Biochemist: Which surface does this minibinder cover on its target, a phospholipid/glycerol acyltransferase domain-containing protein from Bacteroidota?

The target sequence is: MKSFSNFILRLIGWKITGQTELPEKCVICVAPHTSNWDLPLGLTVYSALGRKASFLIKKEWFFFPMNLIFKGLGGIPVDRSRKTSLTEQMSEIYAKRENFQLAITPEATRKLNAEWKKGFYFIALAANVPIVVAALDYGKKEADFKKILMPTGDVDADLEIIKACYKGVVAKHPQYFSL

The 75-residue starting binder is: SMINYLIDLYRDFMKFLKKFEDSEDGPEILILGIWIFLLFAQRKLNKVPGGVSEEEEREFLKELARITYETFFAN

Structure prediction before any mutation:
């Protein structure tokens, strides 16, 4: 698993940098997210570290054969039309497992004026787990684990710190990424 | 075997991706799909008791390439 992923990263010219000693329970904030390439790239990076992360997948993509492949890669189907909040659903998983690492992208749209969704923050707060701030920088070709922090409950202050970590990071499609 | 299971699943996956062959994004979809499948296959093969030899992996990858060619390029 590690050697295959490291081979792929070398082939495409990507490096892993930053804080690579990561918690067994965490929320991984991954930004920027402007491309379908971000998913396989992020999976390859995390596999190269010898780690597995789960990620959220729209329920509409959970059909044969995609459901077997996504489930095997750690994909969790979600249905945003349900009354039970995503925060509650994820908190239950964190409570039941000794090891759970959930990768979430804070941007929901690929439009210029997209505001960050705060779901990843409130999931981490409710589950009482740290947030890993991870950047996919297409300009430098670096997957950079910039910071690990515990949410304090002051969402505006914590988000300001988190967003500052992404200053200068180059998305694959920079026209769709904003802070 | 796990290898035979993955080969059969790859055939079904390539048939699914074939539906997008004529789209503007068809080549990108194929490359992304192959990338995702290889990550999935590696996870499954790493769980095989006793492991999979380098020779078995090579033959597996050759078979995936044959299926890709037969699906997209032979006809």
């Amino acid at each position: 698993m590690k050697s295959f992923s490291n081979f792929i990263l070398r082939l495409i010219g990507w490096k892993i940098t930053g804080q690579t000693e990561l918690p067994e329970k965490c929320v991984i904030c991954v930004a920027p997210h402007t491309s379908n390439w971000d998913l396989p790239l992020g999976l390859t990076v995390y596999s190269a570290l010898g780690r597995k992360a789960s990620f959220l997948i729209k329920k509409e993509w959970f059909f044969f054969p995609m459901n077997l492949i996504f489930k095997g890669l750690g994909g969790i189907p979600v249905d945003r039309s349900r009354k039970t909040s995503l925060t509650e659903q994820m908190s239950e998983i964190y409570a039941k497992r000794e090891n759970f690492q959930l990768a979430i992208t804070p941007e929901a749209t690929r439009k210029l004026n997209a505001e960050w969704k705060k779901g990843f923050y409130f999931i981490a707060l409710a589950a009482n787990v740290p947030i890993v701030v991870a950047a996919l920088d297409y300009g430098k070709k670096e997957a950079d684990f910039k910071k690990i922090l515990m949410p304090t409950g002051d969402v505006d202050a914590d988000l300001e710190i988190i967003k500052a970590c992404y200053k200068g990071v180059v998305a694959k499609h920079p026209q769709y990424f904003s802070l | 075997s796990m290898i035979n299971y993955l080969i059969d699943l790859y055939r079904d996956f390539m048939k699914f991706l074939k539906k997008f062959e004529d789209s503007e994004d068809g080549p990108e979809i194929l490359i992304l799909g192959i990338w995702i499948f290889l990550l999935f296959a590696q996870r499954k093969l790493n769980k095989v008791p006793g492991g999979v030899s380098e020779e078995e992996e090579r033959e597996f990858l050759k078979e995936l390439a044959r299926i890709t060619y037969e699906t997209f390029f032979a006809n």

Structural biologist: A largely helical, hydrophobic one. The binder's first helix lies against the target's stretch from Phe63 to Ile69, while its second covers target residues including Phe4, Trp37, Pro40 and Leu73. All the structures and binding outcomes here are computed, not measured. Each trial is compared with the best design so far, the template.

Biochemist: The first trial combines binder swaps Phe37→Leu, Leu38→Ile and Arg43→Glu. Is that a gain, a loss or neutral for binding?

Structural biologist: A large predicted loss. In the template, these second-helix residues touch the target's Ile69, Phe4 and Leu73, respectively, and Arg43 also hydrogen-bonds to the Leu73 backbone. The variant has no reliable placement on the target. Glutamate cannot donate that bond, but with three swaps together, none can be singled out.

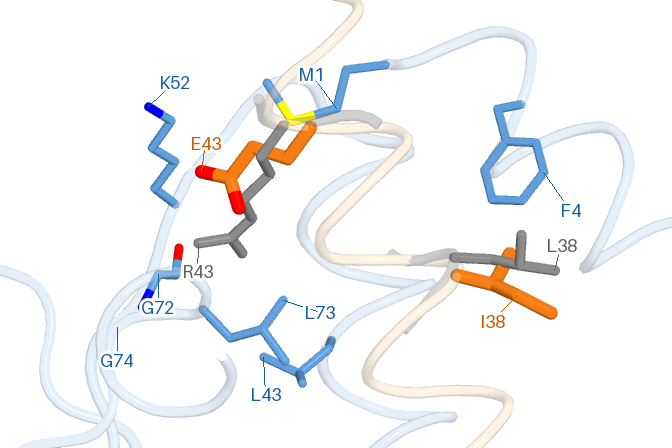
Arg43→Glu and Leu38→Ile are overlaid on the template's pose, with old side chains gray, new ones orange and target residues, including Phe4, Lys52 and Leu73, blue. Here and below, any dashes link polar atoms that lie close in one sampled model; the text goes by what most predictions agree on, which may be fewer bonds.

Biochemist: Would the Phe16→Trp variant bind less well than the template?

Structural biologist: No, it is predicted to bind about as well. Either ring on the first helix rests against the target's Phe63, Pro65 and Met66. There seems to be room for the larger indole, but it finds no new partner, and Phe16 stays.

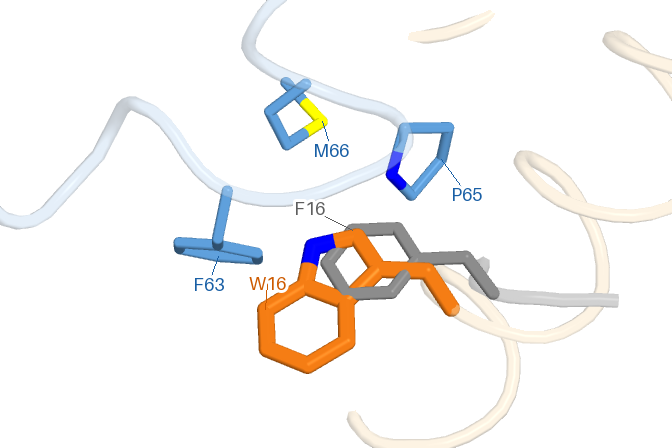
Phe16→Trp is shown beside target residues Phe63, Pro65 and Met66.

Biochemist: What is the expected outcome of Asp12→Met?

Structural biologist: Essentially unchanged binding, by prediction. Methionine meets the target's Phe64 as aspartate does, while the binder's Leu9, a turn away on the first helix, loses touch with that ring. One hydrophobic contact may simply replace another. The template keeps Asp12.

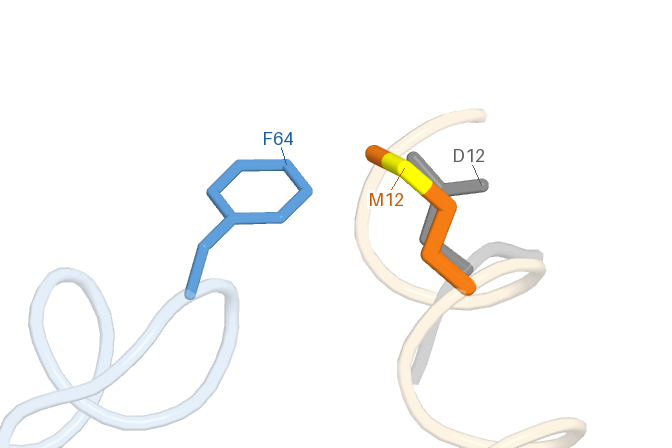
Asp12→Met is shown with the target's Phe64.

Biochemist: What happens when the binder carries Leu38→Glu?

Structural biologist: Predicted binding deteriorates sharply. Leu38 sits against the target's Phe4, and with glutamate there is no dependable bound arrangement. The likely cost is stripping water from a carboxylate to place it against a nonpolar ring.

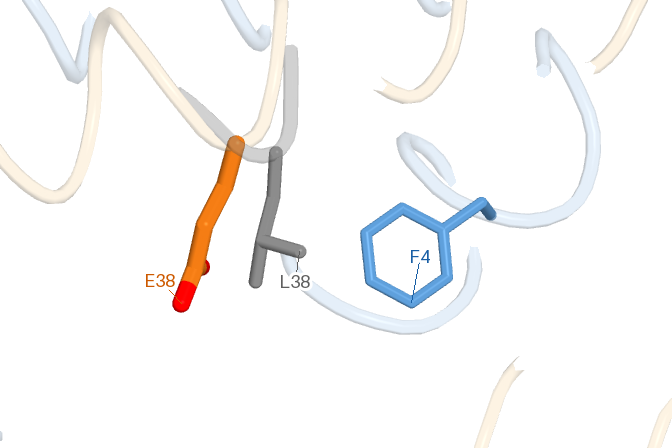
Leu38→Glu is shown with the target's Phe4.

Biochemist: Does Phe37→Ile improve recognition of the target?

Structural biologist: No, modelled recognition is far worse. Phe37 leans on the target's Ile69, whereas the variant's position is uncertain. Hydrophobicity alone seems insufficient: isoleucine is shorter than the ring, and its branch near the backbone suits a helix less well.

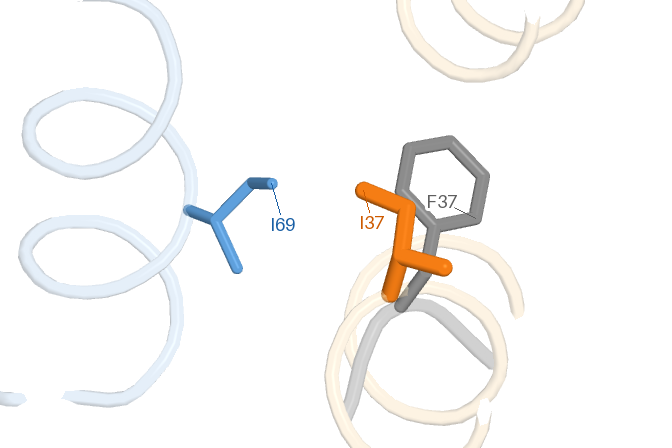
Phe37→Ile is overlaid on the template's pose beside the target's Ile69.

Biochemist: How would Leu9→His change engagement with the target?

Structural biologist: It greatly weakens predicted engagement. Leu9 touches the target's Phe64, and the variant yields no trustworthy contacts to compare. A polar ring may be unwelcome in this oily neighbourhood, or it may disturb the binder's own packing.

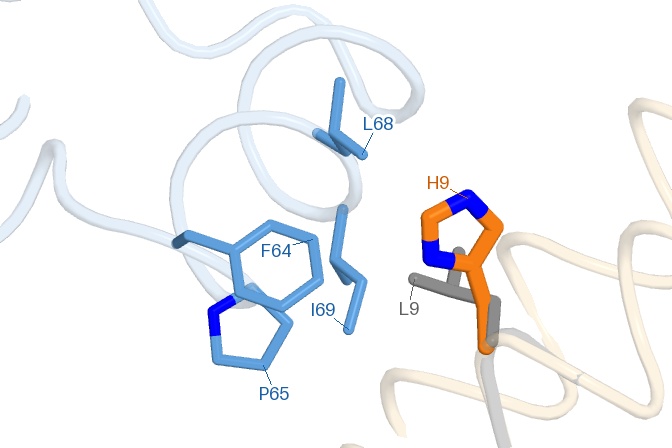
Leu9→His is overlaid on the template's pose near target residues Phe64, Pro65, Leu68 and Ile69.

Biochemist: Would you label Arg43→Leu a gain, a loss or neutral?

Structural biologist: A predicted loss. Arginine both lies against the target's Leu73 and hydrogen-bonds to its backbone. Leucine offers nonpolar surface but lacks the reach and the donor groups, which may explain the drop, though the variant cannot be placed with confidence.

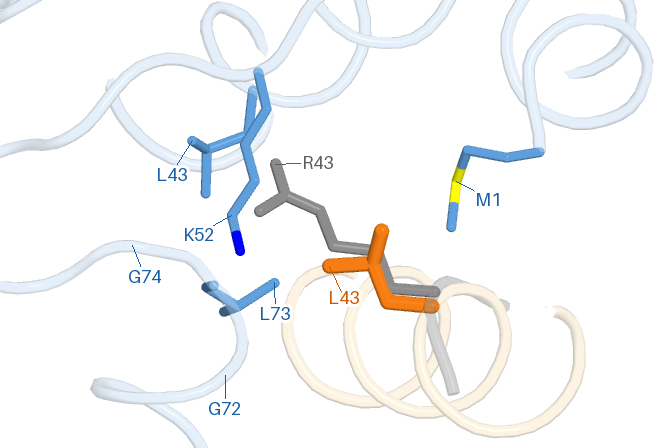
Arg43→Leu is shown among target residues including Met1, Lys52 and Leu73.

Biochemist: Would a variant with Glu28→Gln, Phe37→Met and Leu38→Arg bind less well than the template?

Structural biologist: Yes, far less well in the prediction. The template's Glu28, on the second helix, contacts and hydrogen-bonds to the target's Trp37, while the other two meet its Ile69 and Phe4. No convincing complex emerges for the variant. A charge beside Phe4 is again a suspect, but this trial does not isolate it.

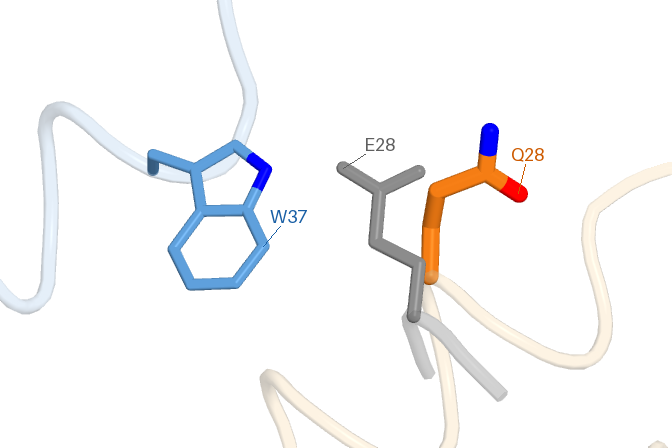
Glu28→Gln is overlaid on the template's pose beside the target's Trp37.

Biochemist: What should we expect from Glu28→Ile?

Structural biologist: Much diminished binding is expected. Isoleucine cannot make glutamate's hydrogen bond to the target's Trp37, and where the variant sits is unresolved. The bond need not be the cause, since charge, shape and helix preference all change too.

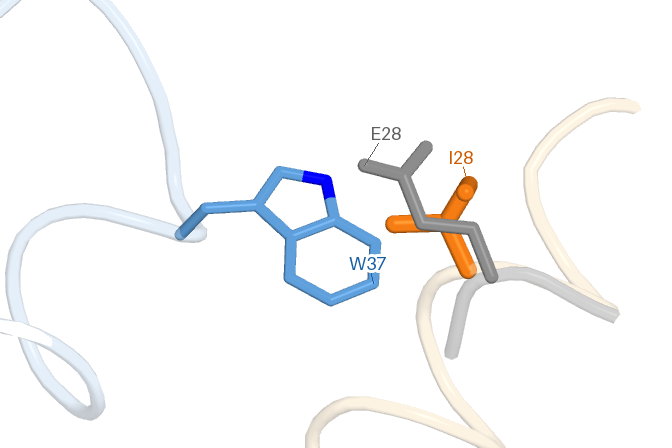
Glu28→Ile is overlaid on the template's pose next to the target's Trp37.

Biochemist: What happens to binding with Leu9→Ile, Phe13→Ile and Leu32→Lys together?

Structural biologist: Computed binding falls steeply. In the template, Leu9 meets the target's Phe64, Phe13 its Pro65, Met66 and Ile69, and Leu32 its Asn36 and Trp37. The swaps reshape the first helix's face and add a charge to the second. Without a credible bound structure, their effects cannot be separated.

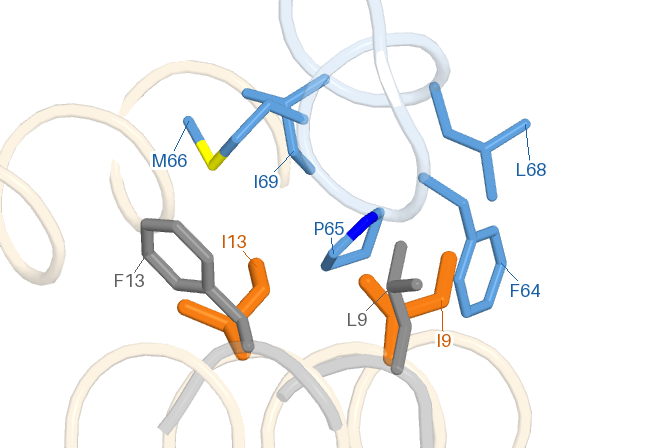
Phe13→Ile and Leu9→Ile are shown with target residues including Phe64, Pro65, Met66 and Ile69.

Biochemist: Do Leu38→Ile, Leu39→Asn and Arg43→Glu confer better recognition?

Structural biologist: No, predicted recognition worsens greatly. The binder's Leu39 nestles among the target's Pro40, Leu43 and Thr44, where polar asparagine would plausibly fit poorly. The contacts with target Phe4 and Leu73 are also at stake, however, and the variant has no well-defined placement. The starting design remains the template.

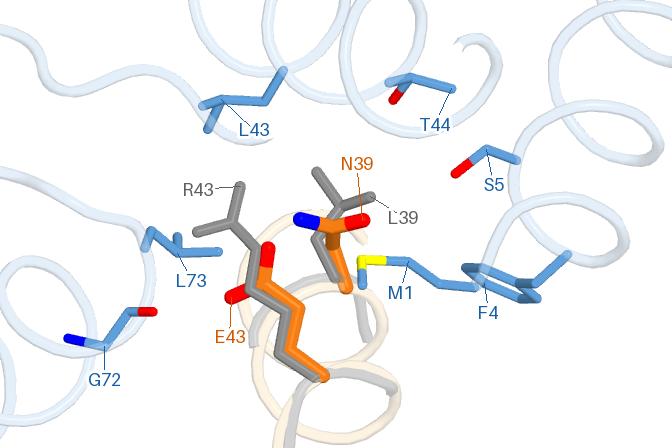
Leu39→Asn and Arg43→Glu are overlaid on the template's pose near target residues including Phe4, Leu43, Thr44 and Leu73.

Biochemist: How would Phe13→Val alter engagement?

Structural biologist: It strengthens modelled engagement. Valine keeps the target's Pro65 and Ile69 but no longer reaches Met66, and the binder's Leu9 leaves target Phe64. Lost contacts do not explain a gain, though a smaller side chain might let the helix settle more comfortably. Val13 enters the template.

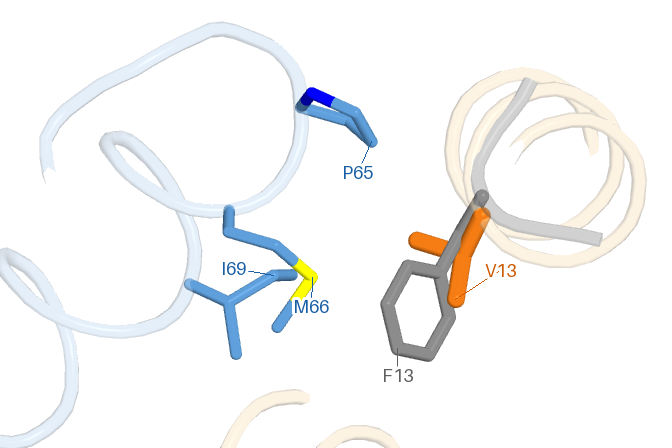
Phe13→Val is shown with target residues Pro65, Met66 and Ile69.

Biochemist: On that template, is Leu32→Gln a gain, a loss or neutral?

Structural biologist: A predicted gain. Glutamine lies against the target's Asn36 and Trp37, as leucine does, and its amide may better suit that partly polar spot. Elsewhere, the binder's Gln42 gains a hydrogen bond to the backbone of target Met1. Binder Glu28 loses its bond to Trp37, so that bond appears dispensable. Gln32 is carried forward.

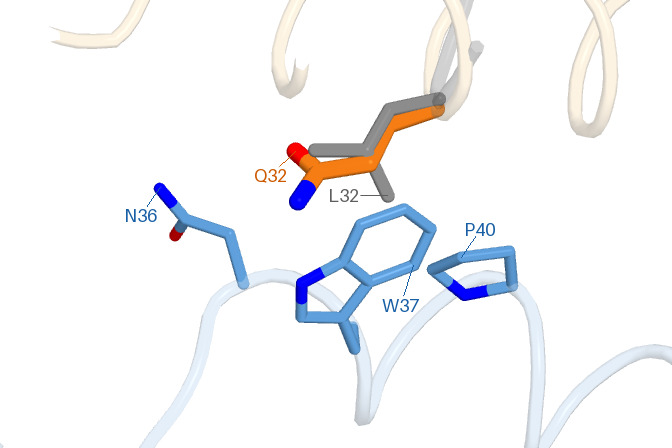
Leu32→Gln is shown with target residues Asn36, Trp37 and Pro40.

Biochemist: Would adding Asp12→Glu, Val13→Leu and Gln42→Ser make it bind less well?

Structural biologist: No, it is predicted to bind better. Glu12 touches the target's Phe64 and Pro65, as aspartate does in this template. Leu13 keeps target Ile69 but gives up Pro65. Ser42 keeps target Phe4 but loses Met1, hydrogen bond included. Meanwhile, the binder's Leu9 returns to Phe64 and its Arg43 reaches Met1, perhaps using room left by the small serine. No single swap can claim the gain, and all three join the template.

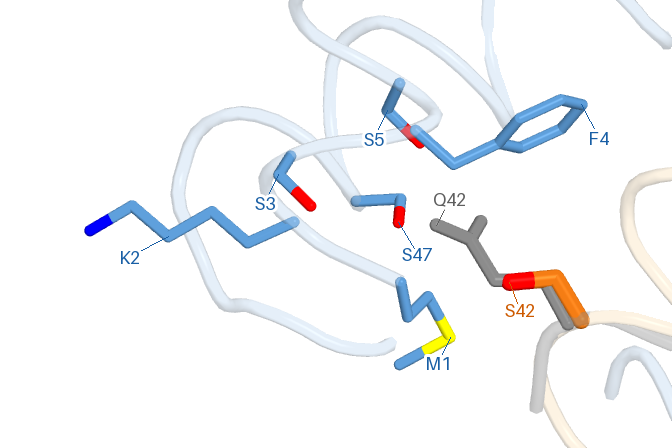
Gln42→Ser is shown near target residues including Met1, Phe4 and Ser5.

Biochemist: What is the expected outcome of Asn46→Phe?

Structural biologist: Diminished binding is predicted. Asn46, on the second helix, rests against the target's Met1, whereas phenylalanine only grazes it. Aromatic rings often pair well with methionine, but this one may be too bulky to fit. Asn46 stays.

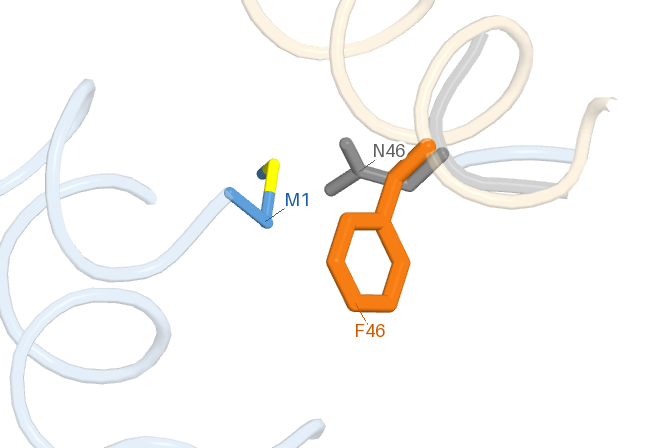
Asn46→Phe is shown with the target's Met1.

Biochemist: What happens when the binder carries Glu24→Gln?

Structural biologist: Predicted binding stays about level. Neither side chain at this loop position makes a persistent contact with the target, which probably explains why removing the charge matters little. The template is unchanged.

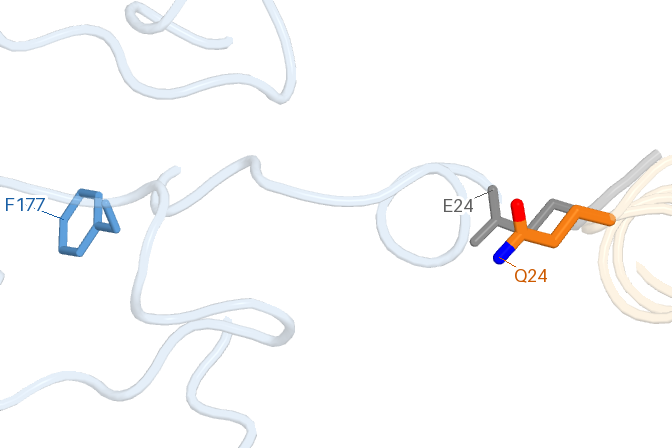
Glu24→Gln is shown with the target's Phe177.

Biochemist: Which design is best overall?

Structural biologist: The one carrying Asp12→Glu, Phe13→Leu, Leu32→Gln and Gln42→Ser relative to the start. Its predicted binding is far better than the starting design's, and its interface is modelled with confidence.

Its sequence is: SMINYLIDLYRELMKFLKKFEDSEDGPEILIQGIWIFLLFASRKLNKVPGGVSEEEEREFLKELARITYETFFAN

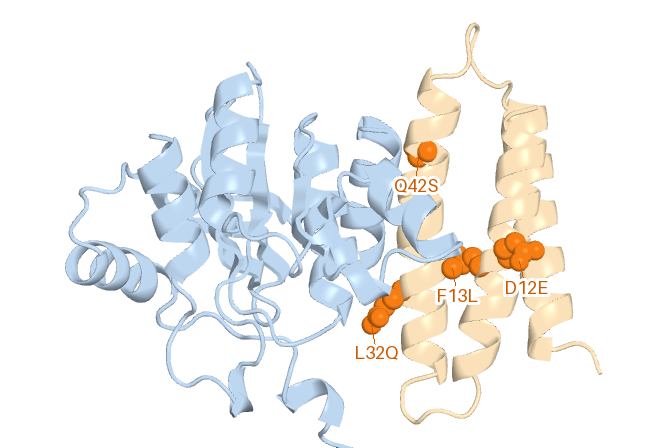
The whole final complex is shown with the target pale blue, the binder pale orange and side chains that differ from the start as orange spheres.

Biochemist: So what does this target want from a binder?

Structural biologist: The predictions favor a hydrophobic second-helix face with polar residues at either end. At its centre, binder Trp35 contacts the target's Ile8, Ile12, Trp37, Pro40 and Leu41 and hydrogen-bonds to Thr44, while binder Phe40 covers the target's Leu68, Ile69, Gly72 and Leu73. Neither is swapped, so their importance is inferred from structure, as is much of binder Leu39's. Single swaps support keeping aromatic Phe37 against target Ile69 and nonpolar Leu38 against target Phe4.

Around that core, they favor Glu28 and Gln32 beside the target's Trp37, Arg43 bonding to its Leu73 backbone, and compact Asn46 by its Met1. On the binder's first helix, they favor leucine at 9, an aliphatic residue smaller than phenylalanine at 13, and either phenylalanine or tryptophan at 16. Glu12, Leu13 and Ser42 are supported only as a set. The binder swaps they most clearly argue against are glutamate at 38, isoleucine at 28 or 37, histidine at 9, leucine at 43 and phenylalanine at 46.